Designing a minibinder for a Bacteroidota IPExxxVDY family protein

The surface this binder covers on its target, an IPExxxVDY family protein from Bacteroidota, consists of an exposed β-strand, a neighbouring helix and several loops. The binder, 74 residues long, meets it with a helix and two strands of its own.

Target sequence: MKLKIDNELLAEEFFEDTLLLGIMASLESHQFVWQVNQSLRFDFRINNEIEIQLTKKNRNYFFSVFEFQEPHKALCYYLYKNQYDGEYLLPEFKHLDYLWLIKGDLPSKEDELALINDIRSLPAVQLVIELNNEKIKNKQHLIL

Starting binder sequence: NKEEEEEERKSLERLIERLEELKEVAESYRLYIRVRTPDGYVDFTVAVKDDKELDALLEKLREALKEVEERLKQ

Here is the predicted structure of the unmutated complex.
């Protein structure tokens, strides 16, 4: 009971200043991140100090996270591959290939839409979905 | 041309399949979809409020797929 309440409070605090996008893109993560950086002028890098561990059926799964901190803004972007070695960060969205978390001083609606259109313009991208993190069952898997 | 119409067909099939898997999540969200066509692409922006709206979107996409498939037979 108490551990569960603490996790819910932690998740609520983490997601308070966030926007979450889901992306369908038929491209390997290294190529996808390279396209994002090249075409949209981001500088996503893998952060070796960030690793999400999930344990399922006595197996451990380790998910790396790509990160880009906006220069001169309190705004950070995180890019997660939703699947690793047969397991999912968000199993309820197994057909979303990537999750793009925006955290901090969030963009205006106009700037958010511009970003979504930029992502949608990438050749491998077919769908961008704006997710409601309050309704995501396994959102605690994204907490950094 | 036929190569571009085949790409449209494949794109629609893939999108329909993945949206059908999303039906298991009954929540409101916005979809920003790009479907490739011979003339470039067609963008869809859909506010989905419940399963009925997602089903309506899927029916539109299935109709579009059928039209592309019929054009490919000619």
């Amino acid at each position: 009971m108490k551990l569960k309440i603490d996790n819910e409070l932690l998740a609520e605090e983490f997601f308070e200043d966030t926007l979450l996008l889901g992306i369908m893109a038929s491209l390997e993560s290294h190529q996808f991140v390279w396209q994002v950086n090249q075409s949209l002028r981001f500088d996503f890098r893998i952060n070796n100090e960030i690793e999400i561990q999930l344990t399922k059926k006595n197996r451990n799964y380790f998910f790396s996270v790509f990160e880009f901190q906006e220069p001169h803004k309190a705004l950070c972007y995180y890019l997660y591959k939703n699947q690793y070695d047969g397991e999912y960060l968000l199993p309820e969205f197994k057909h979303l290939d990537y999750l793009w978390l925006i955290k901090g001083d969030l963009p205006s609606k106009e700037d958010e839409l511009a970003l979504i259109n930029d992502i949608r313009s990438l050749p491998a991208v077919q769908l961008v979905i704006e997710l409601n993190n309050e309704k995501i069952k396994n959102k605690q898997h994204l907490i950094l | 041309n036929k190569e571009e119409e085949e790409e449209e067909r494949k794109s629609l099939e893939r999108l329909i399949e993945r949206l059908e898997e999303l039906k298991e999540v009954a929540e409101s969200y916005r979809l920003y979809i790009r479907v490739r066509t011979p003339d470039g692409y067609v963008d869809f922006t859909v506010a989905v409020k419940d399963d009925k709206e997602l089903d309506a979107l899927l029916e539109k996409l299935r109709e579009a797929l059928k039209e592309v498939e019929e054009r490919l037979k000619q």

All structures and outcomes here are computed predictions, plausible but never checked by experiment. Each step mutates the binder and compares the result with the working design, the best one so far.

1. What does L31I do in the binder's first strand, where leucine rests against target L127 and I129? Prediction: The mutation is expected to be neutral and is not kept. Isoleucine touches the same two residues, suggesting that either branched hydrocarbon suits this patch.

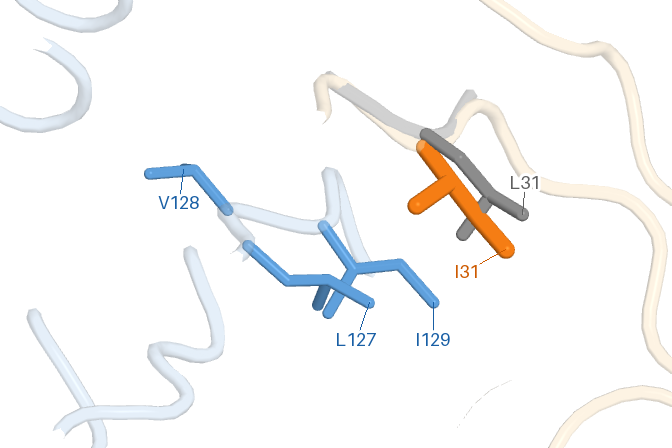
L31I is shown beside target L127, V128 and I129, with the old side chain gray, the new one orange and the target's residues blue. These views use one predicted model apiece and draw its polar contacts as dashes; the text counts only contacts that most of the models share.

2. Binder Y32 lies against target L113, I116, R120 and V128, and its backbone pairs with that of V128. How does Y32L fare? Prediction: It is predicted to be strongly deleterious, so tyrosine stays. The variant cannot be placed reliably on the target. Leucine may be too small to cover the surface that the ring spans between helix and strand.

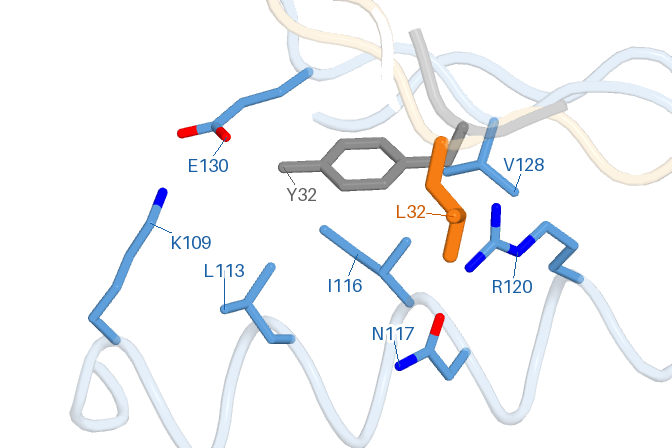
Y32L is overlaid on the earlier pose near target L113, I116, R120 and V128.

3. What follows from E27I, at a loop glutamate that touches target K135? Prediction: This is expected to hurt, and glutamate is retained. The binding arrangement becomes uncertain, perhaps because an attraction to the positively charged lysine is lost.

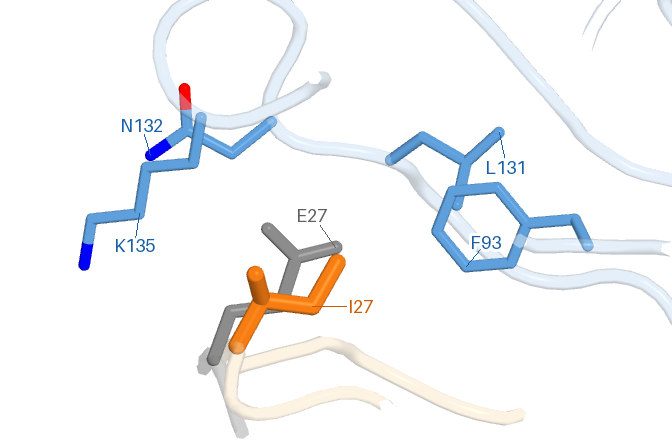
E27I appears with target F93, L131, N132 and K135.

4. How does L31R affect the site where leucine meets target L127 and I129? Prediction: The variant is predicted to bind more weakly and is dropped. No dependable pose emerges. A charged group is probably a poor partner for these two hydrophobic side chains.

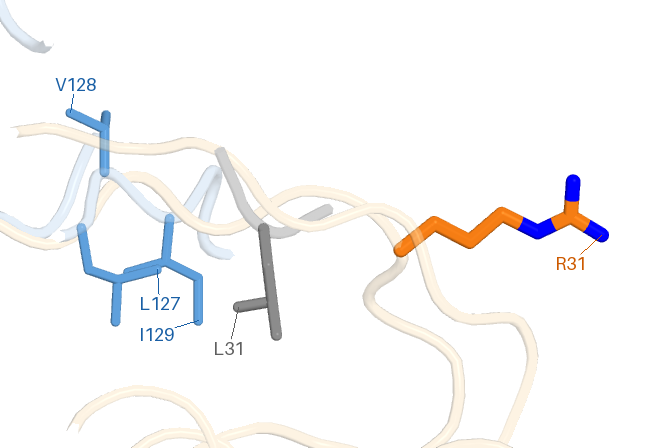
L31R is laid onto the earlier pose beside target L127, V128 and I129.

5. In the binder's first helix, L22 contacts target F93. What does L22M bring? Prediction: The mutation is predicted to be beneficial and joins the working design. Methionine lies against target H95 instead, while binder R34 gains hydrogen bonds to the backbone of target R120 and S121. Binder V25 and I33 lose their respective contacts with target F93 and L127. The flexible, unbranched side chain may let the binder settle differently.

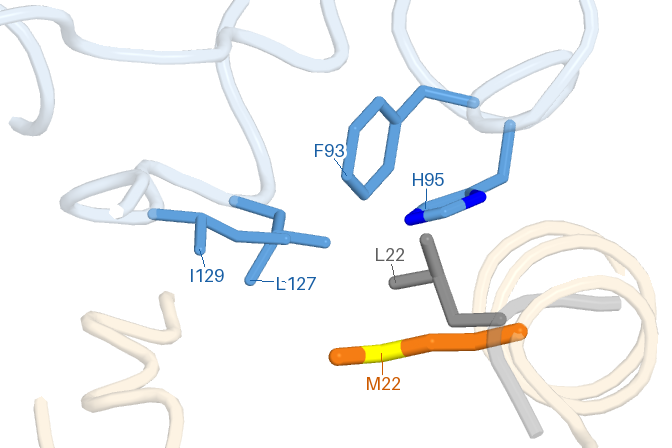
L22M is drawn with target F93, H95, L127 and I129.

6. Binder R18 touches target M24 and H95, hydrogen-bonds to the H95 backbone and forms a salt bridge with target D97. What is the effect of R18K? Prediction: It is expected to hurt badly, and arginine remains. The model finds no convincing placement. Lysine keeps the charge, so the likely loss is arginine's broad, flat tip, which can engage several partners at once.

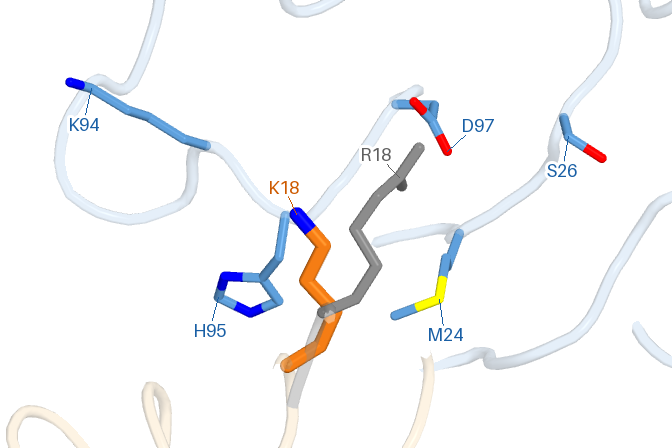
R18K is shown among target M24, H95 and D97.

7. What happens with D43Y in the second strand, where aspartate sits against target R120? Prediction: The variant is predicted to bind much more weakly and is set aside. Its contacts cannot be assigned with confidence. A small acid plausibly complements the arginine better than a bulky, neutral ring does.

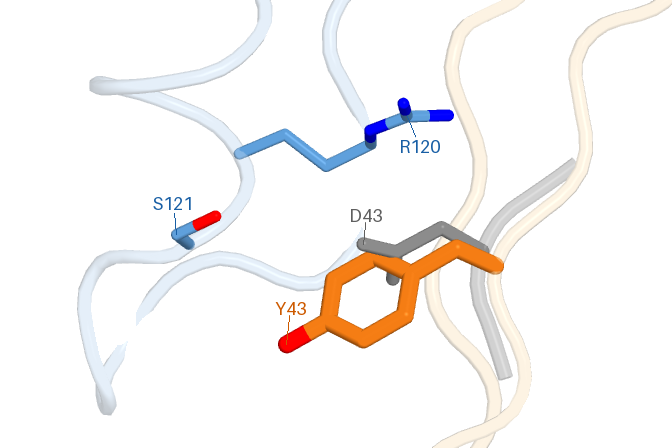
D43Y appears beside target R120 and S121.

8. Binder L19 grazes target L127, binder E21 just reaches target K94 and H95, and binder E27 contacts target K135. How do L19A, E21R and E27S act together? Prediction: The combination is predicted to be strongly deleterious, and none of it is kept. The pose is unresolved. Removing two acids near target lysines could contribute, as could shrinking the leucine, but the effects cannot be separated.

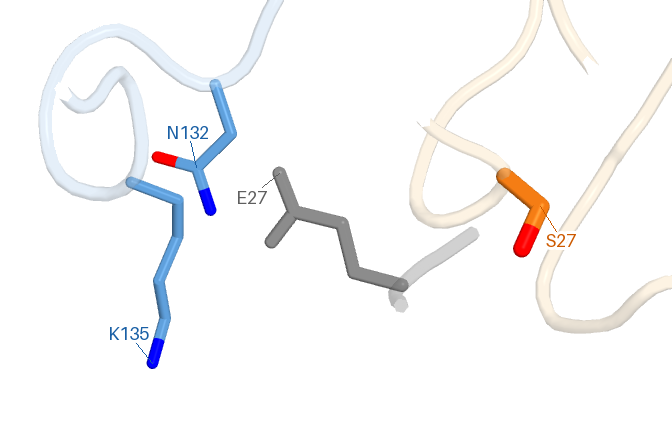
E27S is overlaid on the earlier pose near target N132 and K135.

9. Binder M22 touches target H95, and the backbone of binder I33 bonds to target R120. Binder R34 bonds to the backbone of target R120 and S121 and pairs its own backbone with target Q126. What comes of M22F, I33R and R34V? Prediction: Together they are expected to hurt greatly, so the working design stands. No trustworthy complex results. Valine cannot make arginine's side-chain hydrogen bonds, though either of the other mutations might also be responsible.

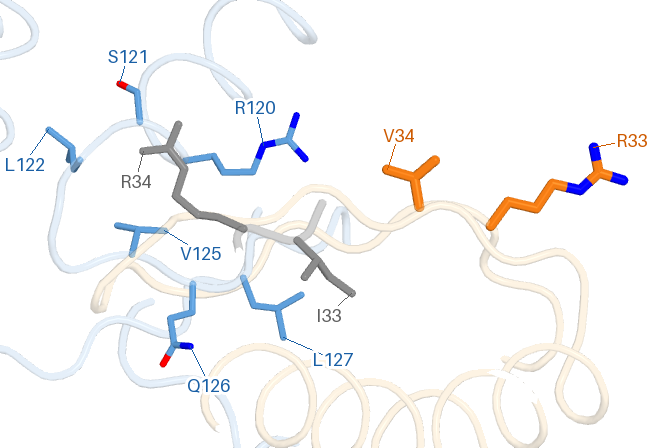
R34V and I33R are laid onto the earlier pose by target R120, S121, Q126 and L127.

10. What about L31K, again replacing the leucine that covers target L127 and I129? Prediction: Far weaker binding is predicted, and leucine stays. As with arginine, the binder's position is uncertain, consistent with a cost for pulling a charge out of water onto a nonpolar patch.

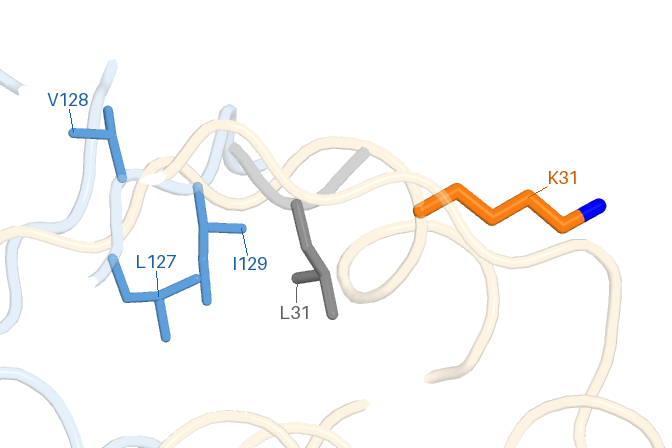
L31K is superposed on the earlier pose with target L127, V128 and I129.

11. Y32F removes the hydroxyl from the ring lying on target L113, I116, R120 and V128. How does the design respond? Prediction: It is predicted to bind more tightly, and Y32F is carried forward. Phenylalanine preserves those contacts and the backbone pairing, and also touches target E130. Taken with Y32L, this suggests that the site rewards the aromatic ring and has no need of the hydroxyl.

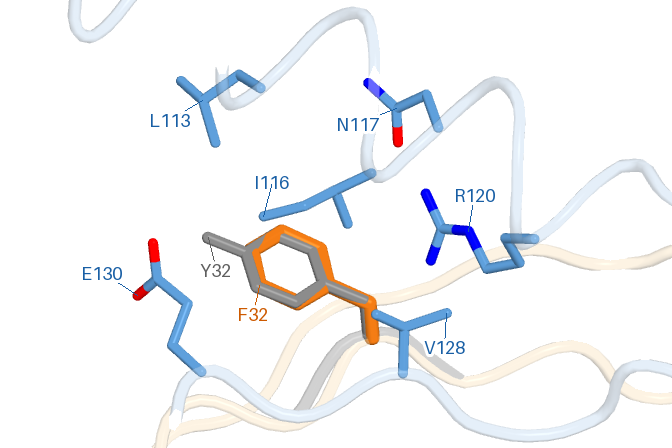
Y32F is shown with target L113, I116, R120, V128 and E130.

12. Binder V25, in the first helix, has no consistent target contact in the working design. What does V25D do? Prediction: The mutation is predicted to be deleterious and is discarded. Aspartate makes no lasting contact either, so the contacts leave this result unexplained.

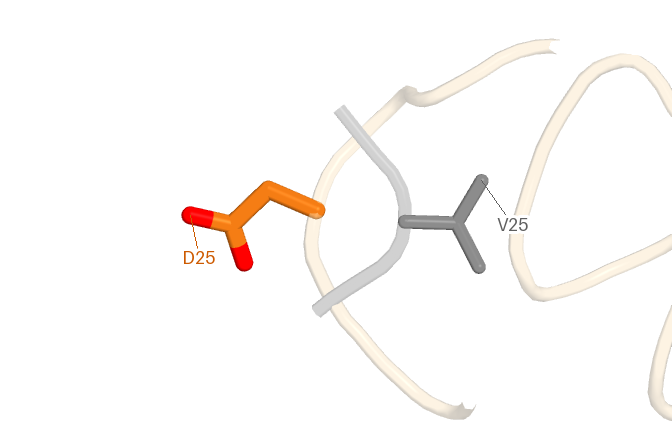
V25D is shown with no target residue close enough to draw.

13. What results from D50E, which lengthens a loop acid that has no stable contact with the target? Prediction: It is expected to hurt considerably, and aspartate is retained. Glutamate also stays clear of the target. Elsewhere, binder M22 leaves target H95 and binder R34 loses its bond to target S121, while binder R36 gains contacts with target R120, L122 and P123. These shifts offer no clear reason for so large an effect.

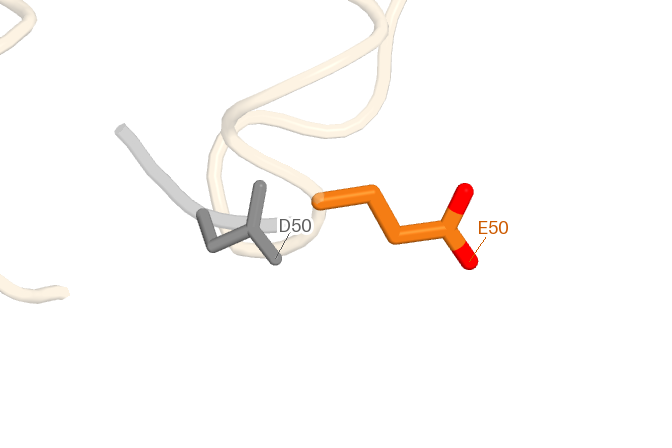
D50E is shown with the old binder laid onto the new pose and no target residue within drawing range.

14. How does L31Y fare, putting a ring where leucine meets target L127 and I129? Prediction: The variant is predicted to bind much more weakly and is not adopted. Tyrosine still touches both residues, so lost contacts are not the explanation. Its bulk or polar hydroxyl may fit less well than a compact hydrocarbon.

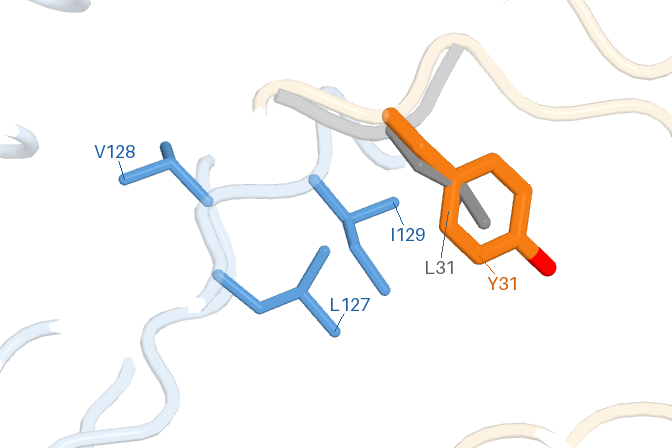
L31Y appears against target L127, V128 and I129.

15. Binder R18 engages target M24, H95 and D97, binder M22 touches target H95, and binder Y29 rests on target F93 and I129. What do R18H, M22F and Y29F do jointly? Prediction: The set is predicted to be highly deleterious and is rejected. It yields no reliable binding geometry. Given step 6, losing the arginine is a reasonable suspect, but none of these mutations is tested alone.

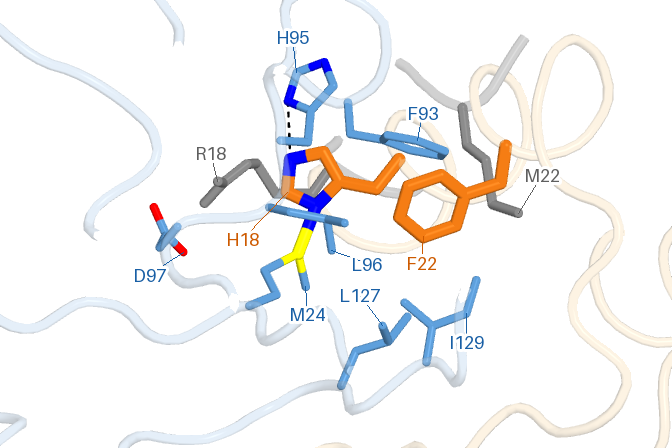
R18H and M22F are drawn with target M24, F93, H95 and D97.

16. Binder R34 lies along target R120 and S121, bonds to the S121 backbone and pairs with target Q126, while binder S28 and E69 make no persistent target contact. What is the outcome of S28G, R34K and E69K? Prediction: The combination is expected to help, and all three enter the working design. K34 keeps the pairing and hydrogen-bonds to the backbone of target R120, S121, L122 and V125. G28 and K69 remain off the interface, but binder Y29 gains contacts with target E130 and N132, and binder V25 with target F93. Lysine's compact charged tip may suit the carbonyls at the end of the target helix, although the gain cannot be credited to one mutation.

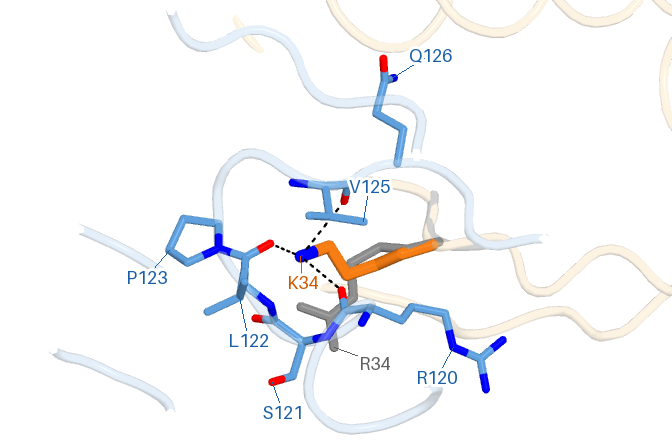
R34K is shown among target R120, S121, L122, V125 and Q126.

17. What does K34Y do in place of the lysine bonded to the backbone of target R120, S121, L122 and V125? Prediction: It is predicted to be strongly deleterious, so lysine stays. Tyrosine rests on target R120 and S121 and keeps the pairing with target Q126, but the other four backbone partners lose their hydrogen bonds to this residue. Packing apparently cannot replace a positively charged donor here.

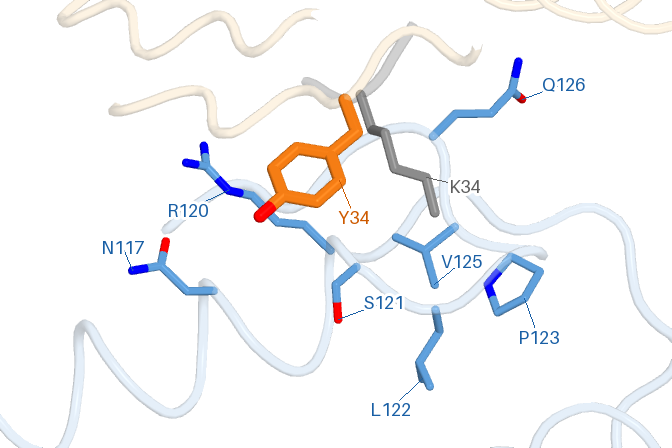
K34Y appears with target R120, S121, L122, V125 and Q126.

The best design overall carries L22M, S28G, Y32F, R34K and E69K. It is predicted to bind much more tightly than the starting design, with a confidently modelled interface.

Final binder sequence: NKEEEEEERKSLERLIERLEEMKEVAEGYRLFIKVRTPDGYVDFTVAVKDDKELDALLEKLREALKEVKERLKQ

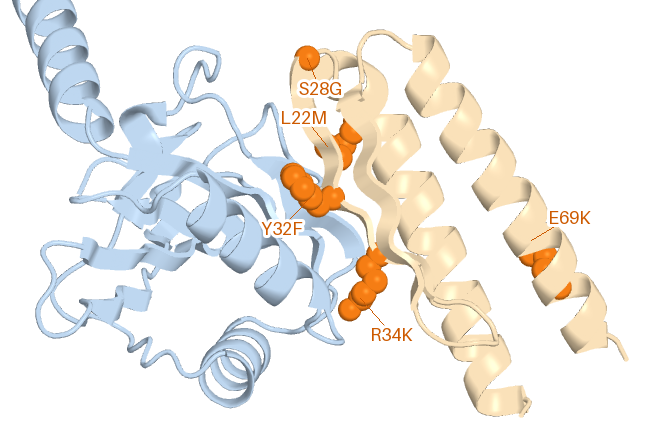
The final complex has the target in pale blue, the binder in pale orange and the side chains that differ from the start as orange spheres.

Against this target, the predictions favor a binder strand whose backbone pairs with target Q126 and V128. Along it, they favor leucine or isoleucine at 31, an aromatic ring at 32, preferably phenylalanine, and a positive hydrogen-bond donor at 34, which is lysine in the best design. On the binder helix, they favor arginine at 18, facing target H95 and D97, and methionine over leucine at 22. Acidic residues are preferred at binder positions 27 and 43, near target K135 and R120 respectively.

The predictions disfavor a positive charge or tyrosine at binder position 31, leucine at 32, tyrosine at 34 or 43, isoleucine at 27 and aspartate at 25. They also argue against assuming that a conservative swap is harmless: R18K at the interface and D50E away from it are both expected to hurt greatly.